Side-chain substitutions in a minibinder against a pterin-binding domain protein

The target is a pterin-binding domain-containing protein from Flavobacteriales, and the sequence used here may represent a single domain of it.

Target sequence: MLDPGFGFSKTVDQNYELMNNLEHFSKLNQPFLVGFSRKSMIYKVLNSSAKEALNGTTVLNTIGLLKGASVLRVHDVKEAREVITLVEKIKT

Starting sequence of the 64-residue minibinder: SEEEEERKALRVLDRLLEENPNSRFILYGERDEDDGEVRFYIIPLGADPDKSKEIDVEDLLKEQ

This is the structural model for those sequences.
């Protein structure tokens, strides 16, 4: 399982470049994990805080799942369940 | 340590994904209020989301 490493040693712009290229991991035919939860790549863009980053986390989790993520590393379990449930419903 | 516990959880996820390649998983950590240690939990989201319960990673490691 691959871990792209969002946040670690990356600028905000570098994290969104990685985000835009997530389909490369799907081309490797290997499952991958994404961890966006409440990170600075969200709240710095929104001029908010980690405490207020739930909605942005949900947006990025949705995008990550649509790009083929197999695992969501999260703090907010309820919202992550909802995202996976709805994304999987779209795919059926 | 939290980092060590997360590495254990990732090893368990590797096995679960090999066995269930079309499944989706939630990974989360929770700090135990009694001892201050972080424990990791995995939620497999399979065909029945209402029956998808979190699994303590330590319990999965014991069932090897």
């Amino acid at each position: 399982m691959l871990d792209p490493g969002f946040g670690f040693s990356k600028t905000v712009d570098q994290n969104y470049e990685l985000m835009n290229n997530l389909e490369h991991f799907s081309k490797l035919n290997q499952p991958f994990l994404v961890g966006f939860s409440r990170k600075s790549m969200i709240y710095k863009v929104l001029n908010s805080s980690a405490k207020e980053a739930l909605n942005g986390t949900t947006v990025l989790n949705t995008i990550g799942l649509l790009k083929g993520a197999s695992v969501l590393r999260v703090h907010d379990v309820k919202e992550a369940r909802e995202v996976i449930t709805l994304v999987e419903k779209i795919k059926t | 340590s939290e980092e060590e516990e997360e590495r254990k959880a990732l090893r368990v996820l590797d096995r679960l994904l090999e066995e269930n390649p079309n499944s989706r998983f939630i990974l989360y950590g929770e700090r135990d209020e009694d001892d201050g240690e972080v424990r990791f939990y995995i939620i497999p989201l399979g065909a029945d989301p209402d029956k998808s319960k979190e699994i303590d990673v330590e319990d999965l490691l014991k069932e090897q």

The site comprises a target strand and its flanking residues (Ala69 to Val74), a helical face bearing Val77, Ala80, Arg81, Ile84 and Glu88, and a patch formed by Met1, Asp3, Pro31 and Leu33. The binder's first strand pairs with the target strand through backbone hydrogen bonds, its first helix covers target Met1, and side chains from its first and second strands meet the helical face. All structures and effects on binding described here are computed predictions, not laboratory measurements. Each design is made from and compared with the baseline, the best design up to that point.

1. E54K leaves predicted performance essentially unchanged. This binder loop residue only grazes target Arg81 as either glutamate or lysine, which may explain why reversing its charge matters so little. The starting design remains the baseline.

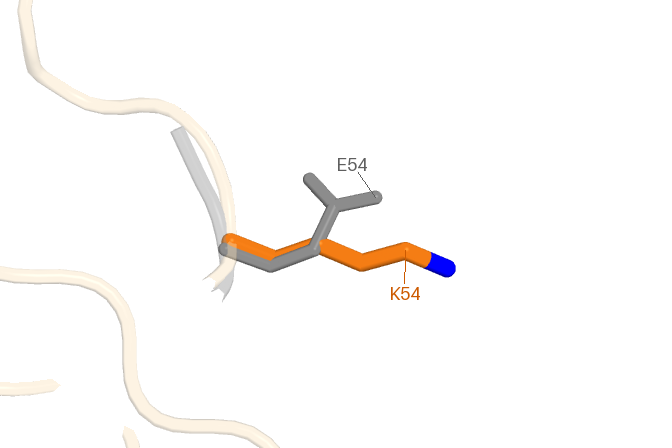
Close-up of E54K, with the old side chain in gray and the new in orange; target residues, blue in other close-ups, are too distant to be drawn. Dashes in these pictures mark polar contacts in a single prediction; the text counts only contacts that most of the models share.

2. L17V is neutral in silico and is not retained. In the binder's first helix, the shorter valine still meets target Pro31 and Ser70 but no longer reaches Met1, which also loses its contact with binder Leu10. Some of the packing around target Met1 thus appears dispensable.

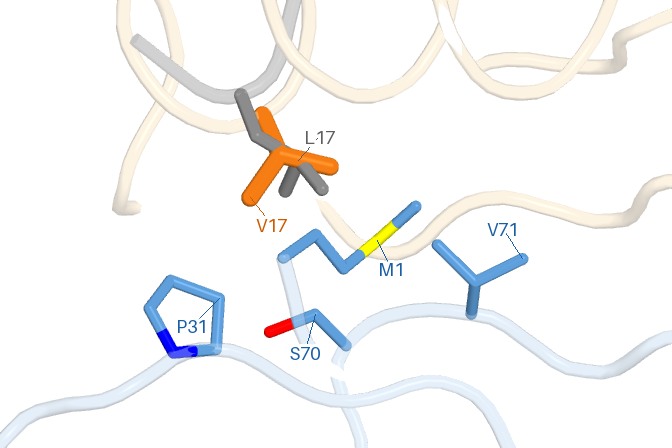
L17V with target Met1, Pro31, Ser70 and Val71.

3. Y28F outperforms the baseline in silico and is carried forward. Either ring, projecting from the binder's first strand, rests against target Val74 and Val77. The unchanged contacts do not explain the gain, although removing a polar hydroxyl plausibly suits these nonpolar neighbours.

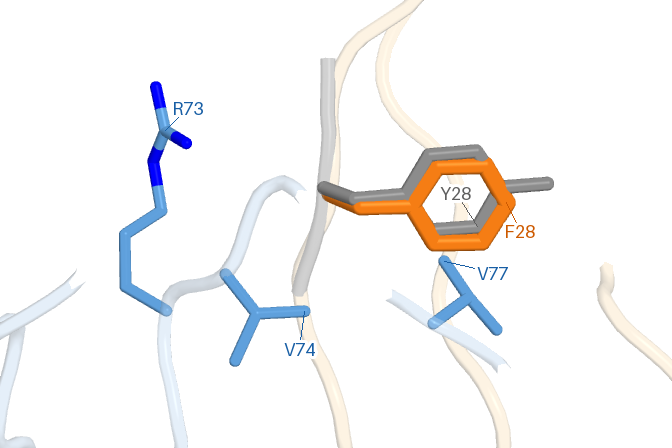
Y28F with target Arg73, Val74 and Val77.

4. E6Y+F25M+F28L has no net predicted effect, so the baseline stands. In the binder helix, Tyr6 replaces a salt bridge to target Arg73 with packing against it and a hydrogen bond to Asp3. Binder Met25 preserves the strand pairing and the contact with target Val71, while binder Leu28 keeps target Val77 and exchanges Val74 for His75. Among the shifts elsewhere, binder Arg24 loses its hydrogen bond to the backbone of target Ala69.

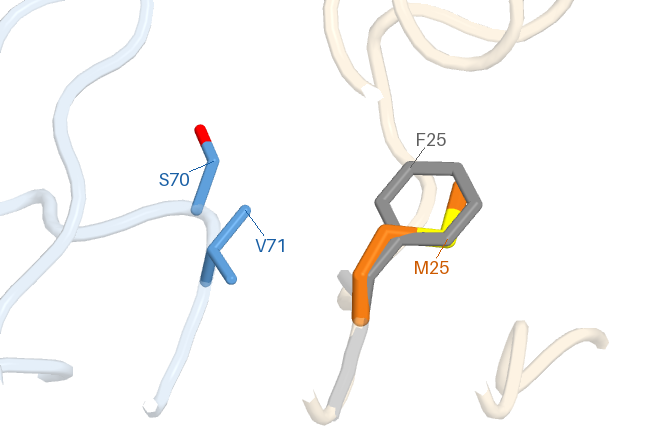
F25M with target Ser70 and Val71.

5. With E33P, the design scores level with the baseline in silico and is set aside. Neither glutamate nor the more rigid proline makes a persistent target contact from this binder loop.

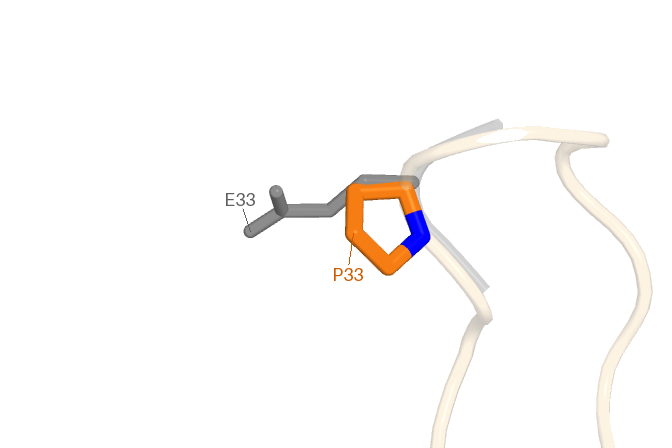
E33P, with no target residue near enough to be drawn.

6. The predicted effect of L10I+F40Y+I43L is negative, and none of the three is kept. Binder Ile10 and Leu43 retain their respective target partners, Met1 and Arg81, but Tyr40 in the binder's second strand loses the contact that phenylalanine makes with target Arg73. That loss is a possible cause, though it cannot be separated from the altered branching of the two aliphatic side chains.

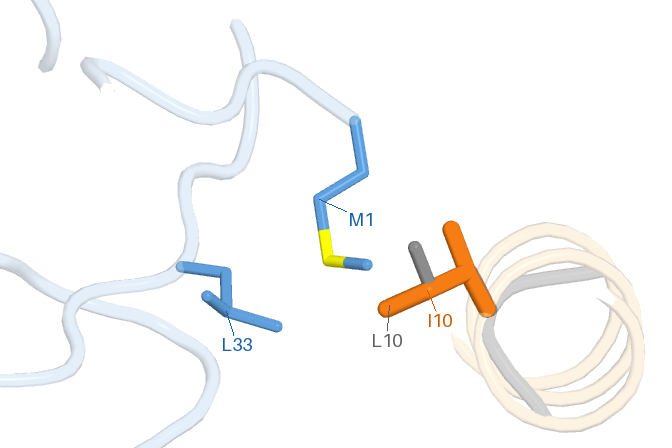
L10I with target Met1 and Leu33.

7. E6K+L27M+E54L matches the baseline in silico without replacing it. Binder Lys6 forms a salt bridge with target Asp3 but places a positive charge beside Arg73. Binder Met27 keeps its backbone pairing and additionally reaches target Leu33, while binder positions 52 and 54 lose touch with target Arg81, and binder Leu13 with target Met1. Gains and losses may cancel.

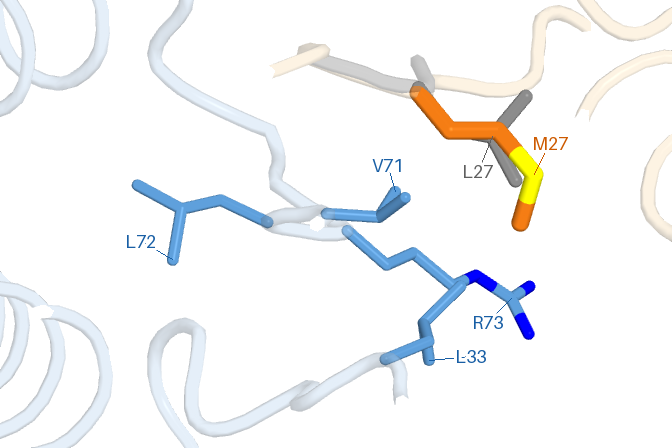
L27M with target Leu33, Val71, Leu72 and Arg73.

8. I26V+L45R+S52A underperforms in silico and is discarded. Both binder strand positions give up target Ile84: the smaller Val26 meets target Val77 instead, and Arg45 forms a salt bridge with target Glu88. The backbone hydrogen bond to target Arg81 passes from binder position 52 to Ala47, and the binder helix loses packing against target Met1. The new charge pair may be poor compensation for the lost hydrophobic contact, but no single substitution can be blamed.

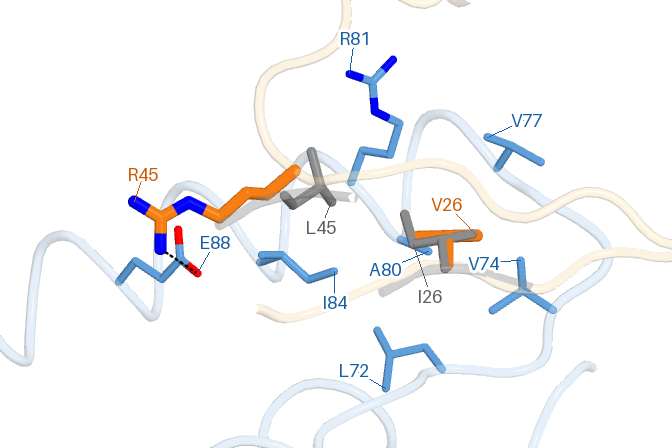
I26V and L45R with target residues including Val77, Ala80, Arg81, Ile84 and Glu88.

9. For E6Q+L17F+F25M the predicted effect is negligible, and the baseline is unchanged. Binder Gln6 hydrogen-bonds to target Arg73, suggesting that a salt bridge is not essential there. The larger binder Phe17 gains target Val71 as binder Met25 loses it, and the strand pairing persists.

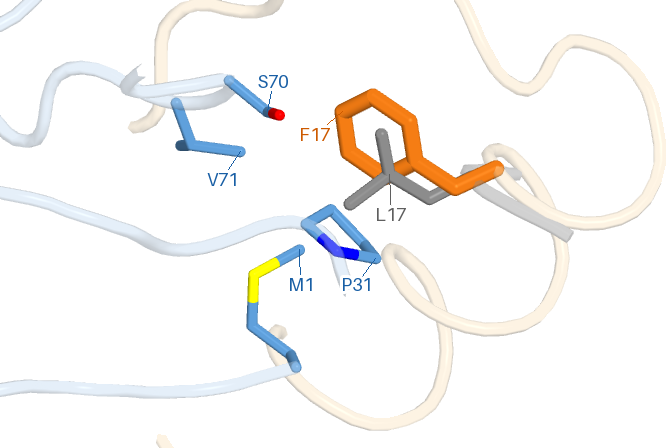
L17F with target Met1, Pro31, Ser70 and Val71.

10. L10Y+R24K+L45F has a positive predicted effect, and all three substitutions enter the baseline. Where binder Leu10 touches only target Met1, tyrosine also lies against Leu33 and Asp3 and hydrogen-bonds to the latter, its ring and hydroxyl suiting a patch of mixed polarity. Binder Phe45 keeps target Ile84 and adds Arg81, whose long side chain offers a surface for a ring. Binder Lys24 forfeits the salt bridge to target Glu88 but retains the hydrogen bond to Ala69 and packing with Ser70 and Ile84. The broader aromatic contacts may account for the gain, although the individual contributions are unresolved.

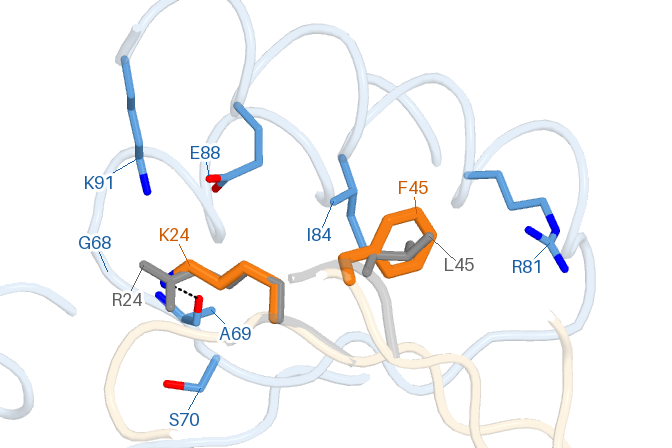
R24K and L45F with target residues including Ala69, Ser70, Arg81, Ile84 and Glu88.

11. F25Y makes no appreciable difference in silico and is not adopted. The binder backbone still pairs with target Ser70 and Leu72, and the ring still rests on Val71, so the added hydroxyl seems to be tolerated without contributing.

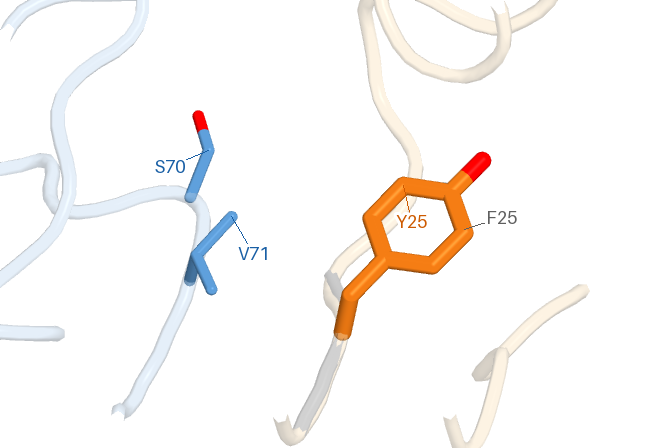
F25Y with target Ser70 and Val71.

12. L17M+I26W+E54P underperforms by a wide margin in silico and is rejected. Binder Trp26 touches more of the target than isoleucine does, adding Leu72, Val74 and Val77, yet nearby binder Lys24 loses both target Ala69 and Ile84. Binder Met17 trades target Ser70 for Val71, and binder Pro54 makes no lasting contact. One reading is that the bulky indole disturbs the fit of its neighbours, though the other substitutions may share responsibility.

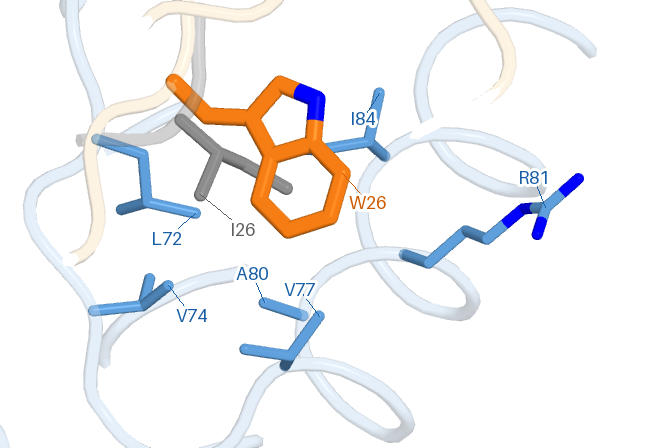
I26W with target Leu72, Val74, Val77, Ala80, Arg81 and Ile84.

13. The predicted effect of L13R+I43K+F45L is strongly negative, and the baseline holds. The binder cannot be placed reliably on the target, so its new contacts are unknown. In the baseline, binder Leu13 lies against target Met1 and Val71, and binder Ile43 and Phe45 against target Arg81. Introducing one positive charge at a nonpolar patch and another beside an arginine, while removing a ring, is plausibly unfavorable.

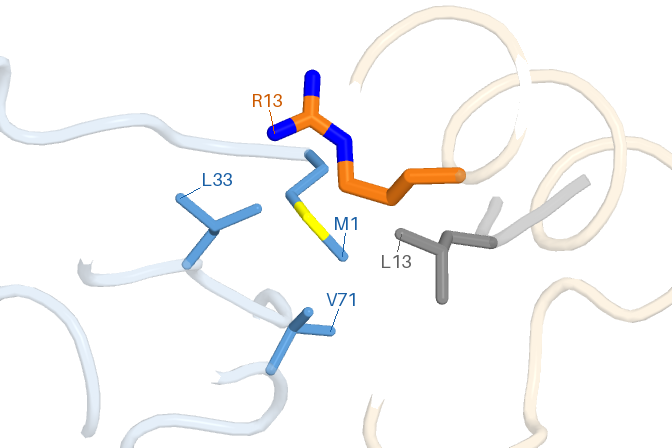
L13R with target Met1, Leu33 and Val71.

14. L13F+L17F+K24A markedly underperforms in silico and is dropped. Binder Ala24 is too short to reproduce the lysine's hydrogen bond to target Ala69 or its packing with Ile84, and only brushes Ser70. Binder Phe13 keeps the leucine's partners, but binder residues 17, 25 and 45 lose target Met1, Val71 and Arg81, respectively. Since L17F is tolerated in design 9, truncation at position 24 or crowding between the new rings is a likelier cause than L17F alone.

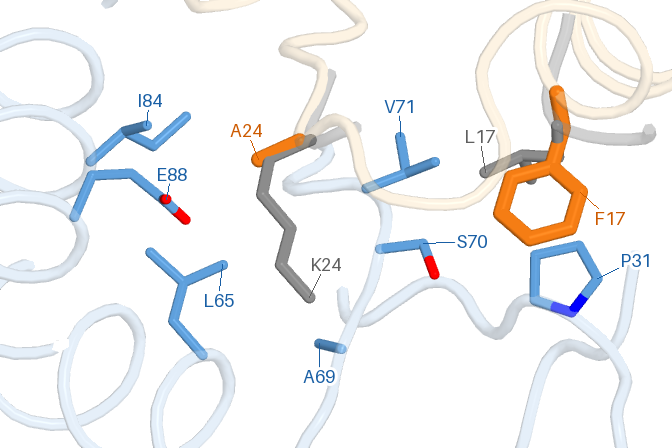
K24A and L17F with target residues including Pro31, Ala69, Ser70, Val71 and Ile84.

15. S52Q outperforms the baseline in silico and is incorporated into it. This binder loop residue hydrogen-bonds to target Arg81 through its backbone both before and after the substitution, so the contacts offer no explanation for the improvement.

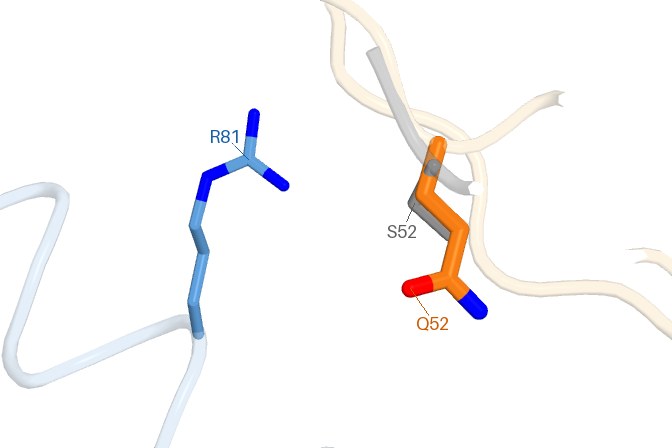
S52Q with target Arg81.

16. K24H+F25V+I43Y has a large negative predicted effect and is not retained. Binder His24 gives up target Ala69 and Ser70 for Leu65 and a hydrogen bond to Glu88, while binder Val25 keeps the strand pairing but loses target Val71. Binder Tyr43 adds target Val77, and binder Gln52 loses its bond to target Arg81. Comparable losses at target Ala69, Arg81 and Val71 are tolerated in designs 4, 7 and 9, so their coincidence here may be what matters.

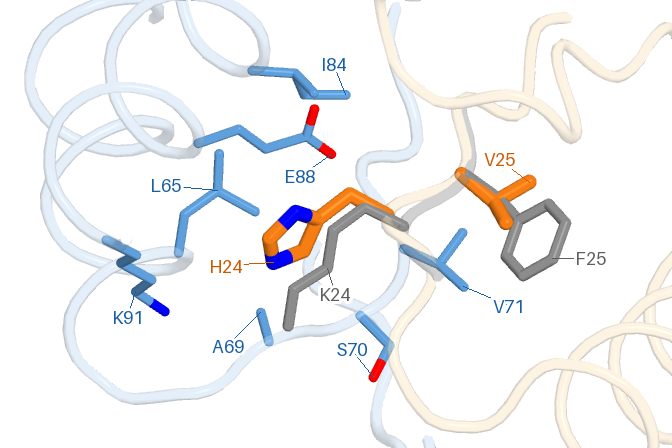
K24H and F25V with target residues including Leu65, Ala69, Ser70, Val71 and Glu88.

17. N20H is predicted to be neutral, leaving the baseline in place. Consistent with this, neither side chain at this binder loop position steadily engages the target.

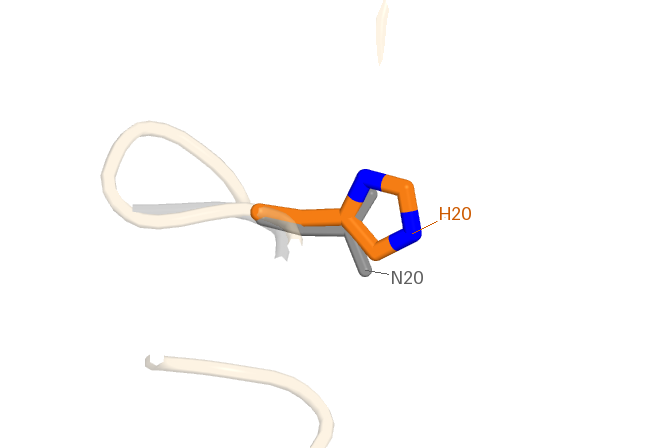
N20H, with no target residue close enough to appear.

18. A47P+P49G+K51E performs on a par with the baseline in silico and is not carried forward. From loop positions that previously have no stable contact, binder Glu51 forms a salt bridge with target Arg81, and binder Pro47 and Gly49 skim target Glu88. Binder Gln52 meanwhile loses its hydrogen bond to target Arg81, so one polar interaction may simply replace another.

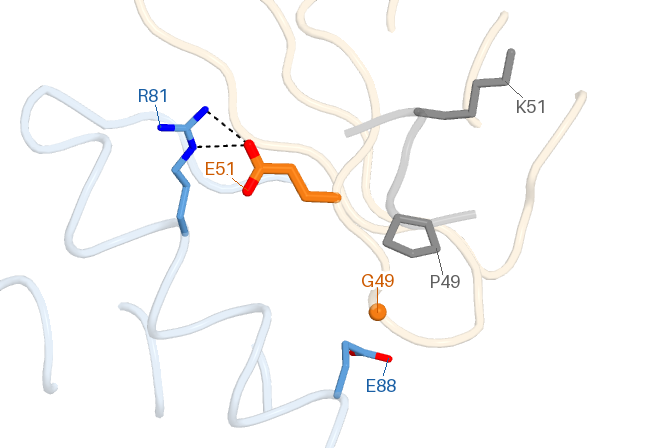
K51E and P49G with target Arg81 and Glu88, the old binder superimposed on the new pose.

19. L17I produces no clear predicted change, and leucine is kept. Both isomers reach from the binder helix to target Met1, Pro31 and Ser70, a surface that appears indifferent to their branching.

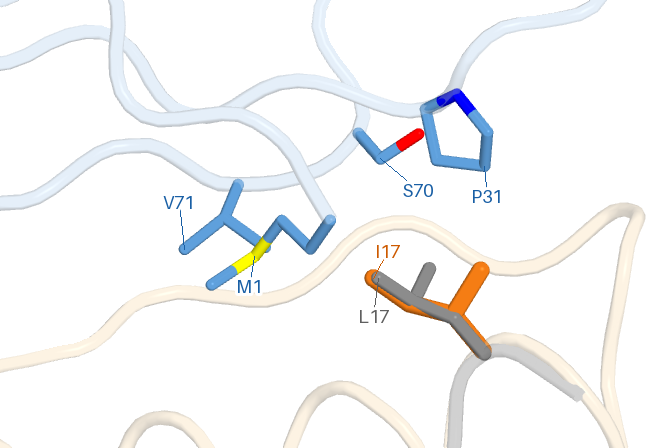
L17I with target Met1, Pro31, Ser70 and Val71.

The best design overall is design 15, which carries L10Y+R24K+Y28F+L45F+S52Q. It far outperforms the starting design in silico, and its interface is predicted with confidence.

Final sequence: SEEEEERKAYRVLDRLLEENPNSKFILFGERDEDDGEVRFYIIPFGADPDKQKEIDVEDLLKEQ

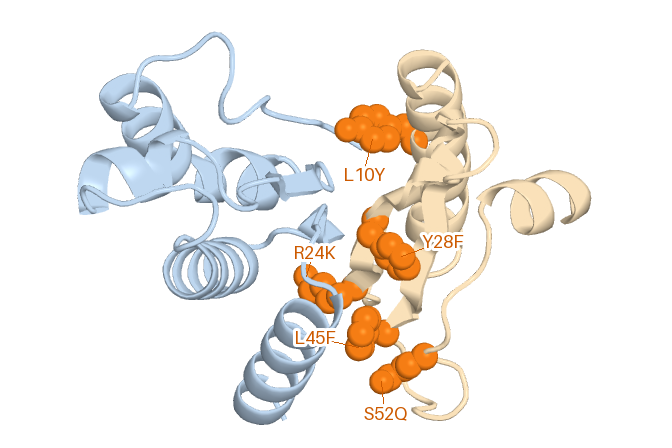
The final complex, with the target in pale blue, the binder in pale orange and the side chains that differ from the start as orange spheres.

The predictions favor a binder that pairs the backbone of positions 25 and 27 with target Ser70, Leu72 and Val74 and surrounds that pairing with largely hydrophobic packing. Toward the target helix, the preferred binder residues are a medium-sized Ile26, Phe28 rather than tyrosine, Ile43 and Phe45. Around target Met1 and Asp3, they are binder Tyr10, a nonpolar Leu13 and the hydrogen-bonding Asp14, while binder Phe40 meets target Arg73. Binder position 24 appears to suit a long side chain that can donate a hydrogen bond to target Ala69 while lying along Ile84, and glutamine is preferred to serine at binder position 52. Only the gains at positions 28 and 52 are isolated; those at 10, 24 and 45 are supported as a group. Binder positions 6 and 17 tolerate variety, as do the outlying loop positions tested. On the evidence of combined substitutions, the predictions favor avoiding a smaller or much bulkier residue at binder position 26, alanine or histidine at 24, tyrosine at 40, and positive charge at 13, 43 or 45.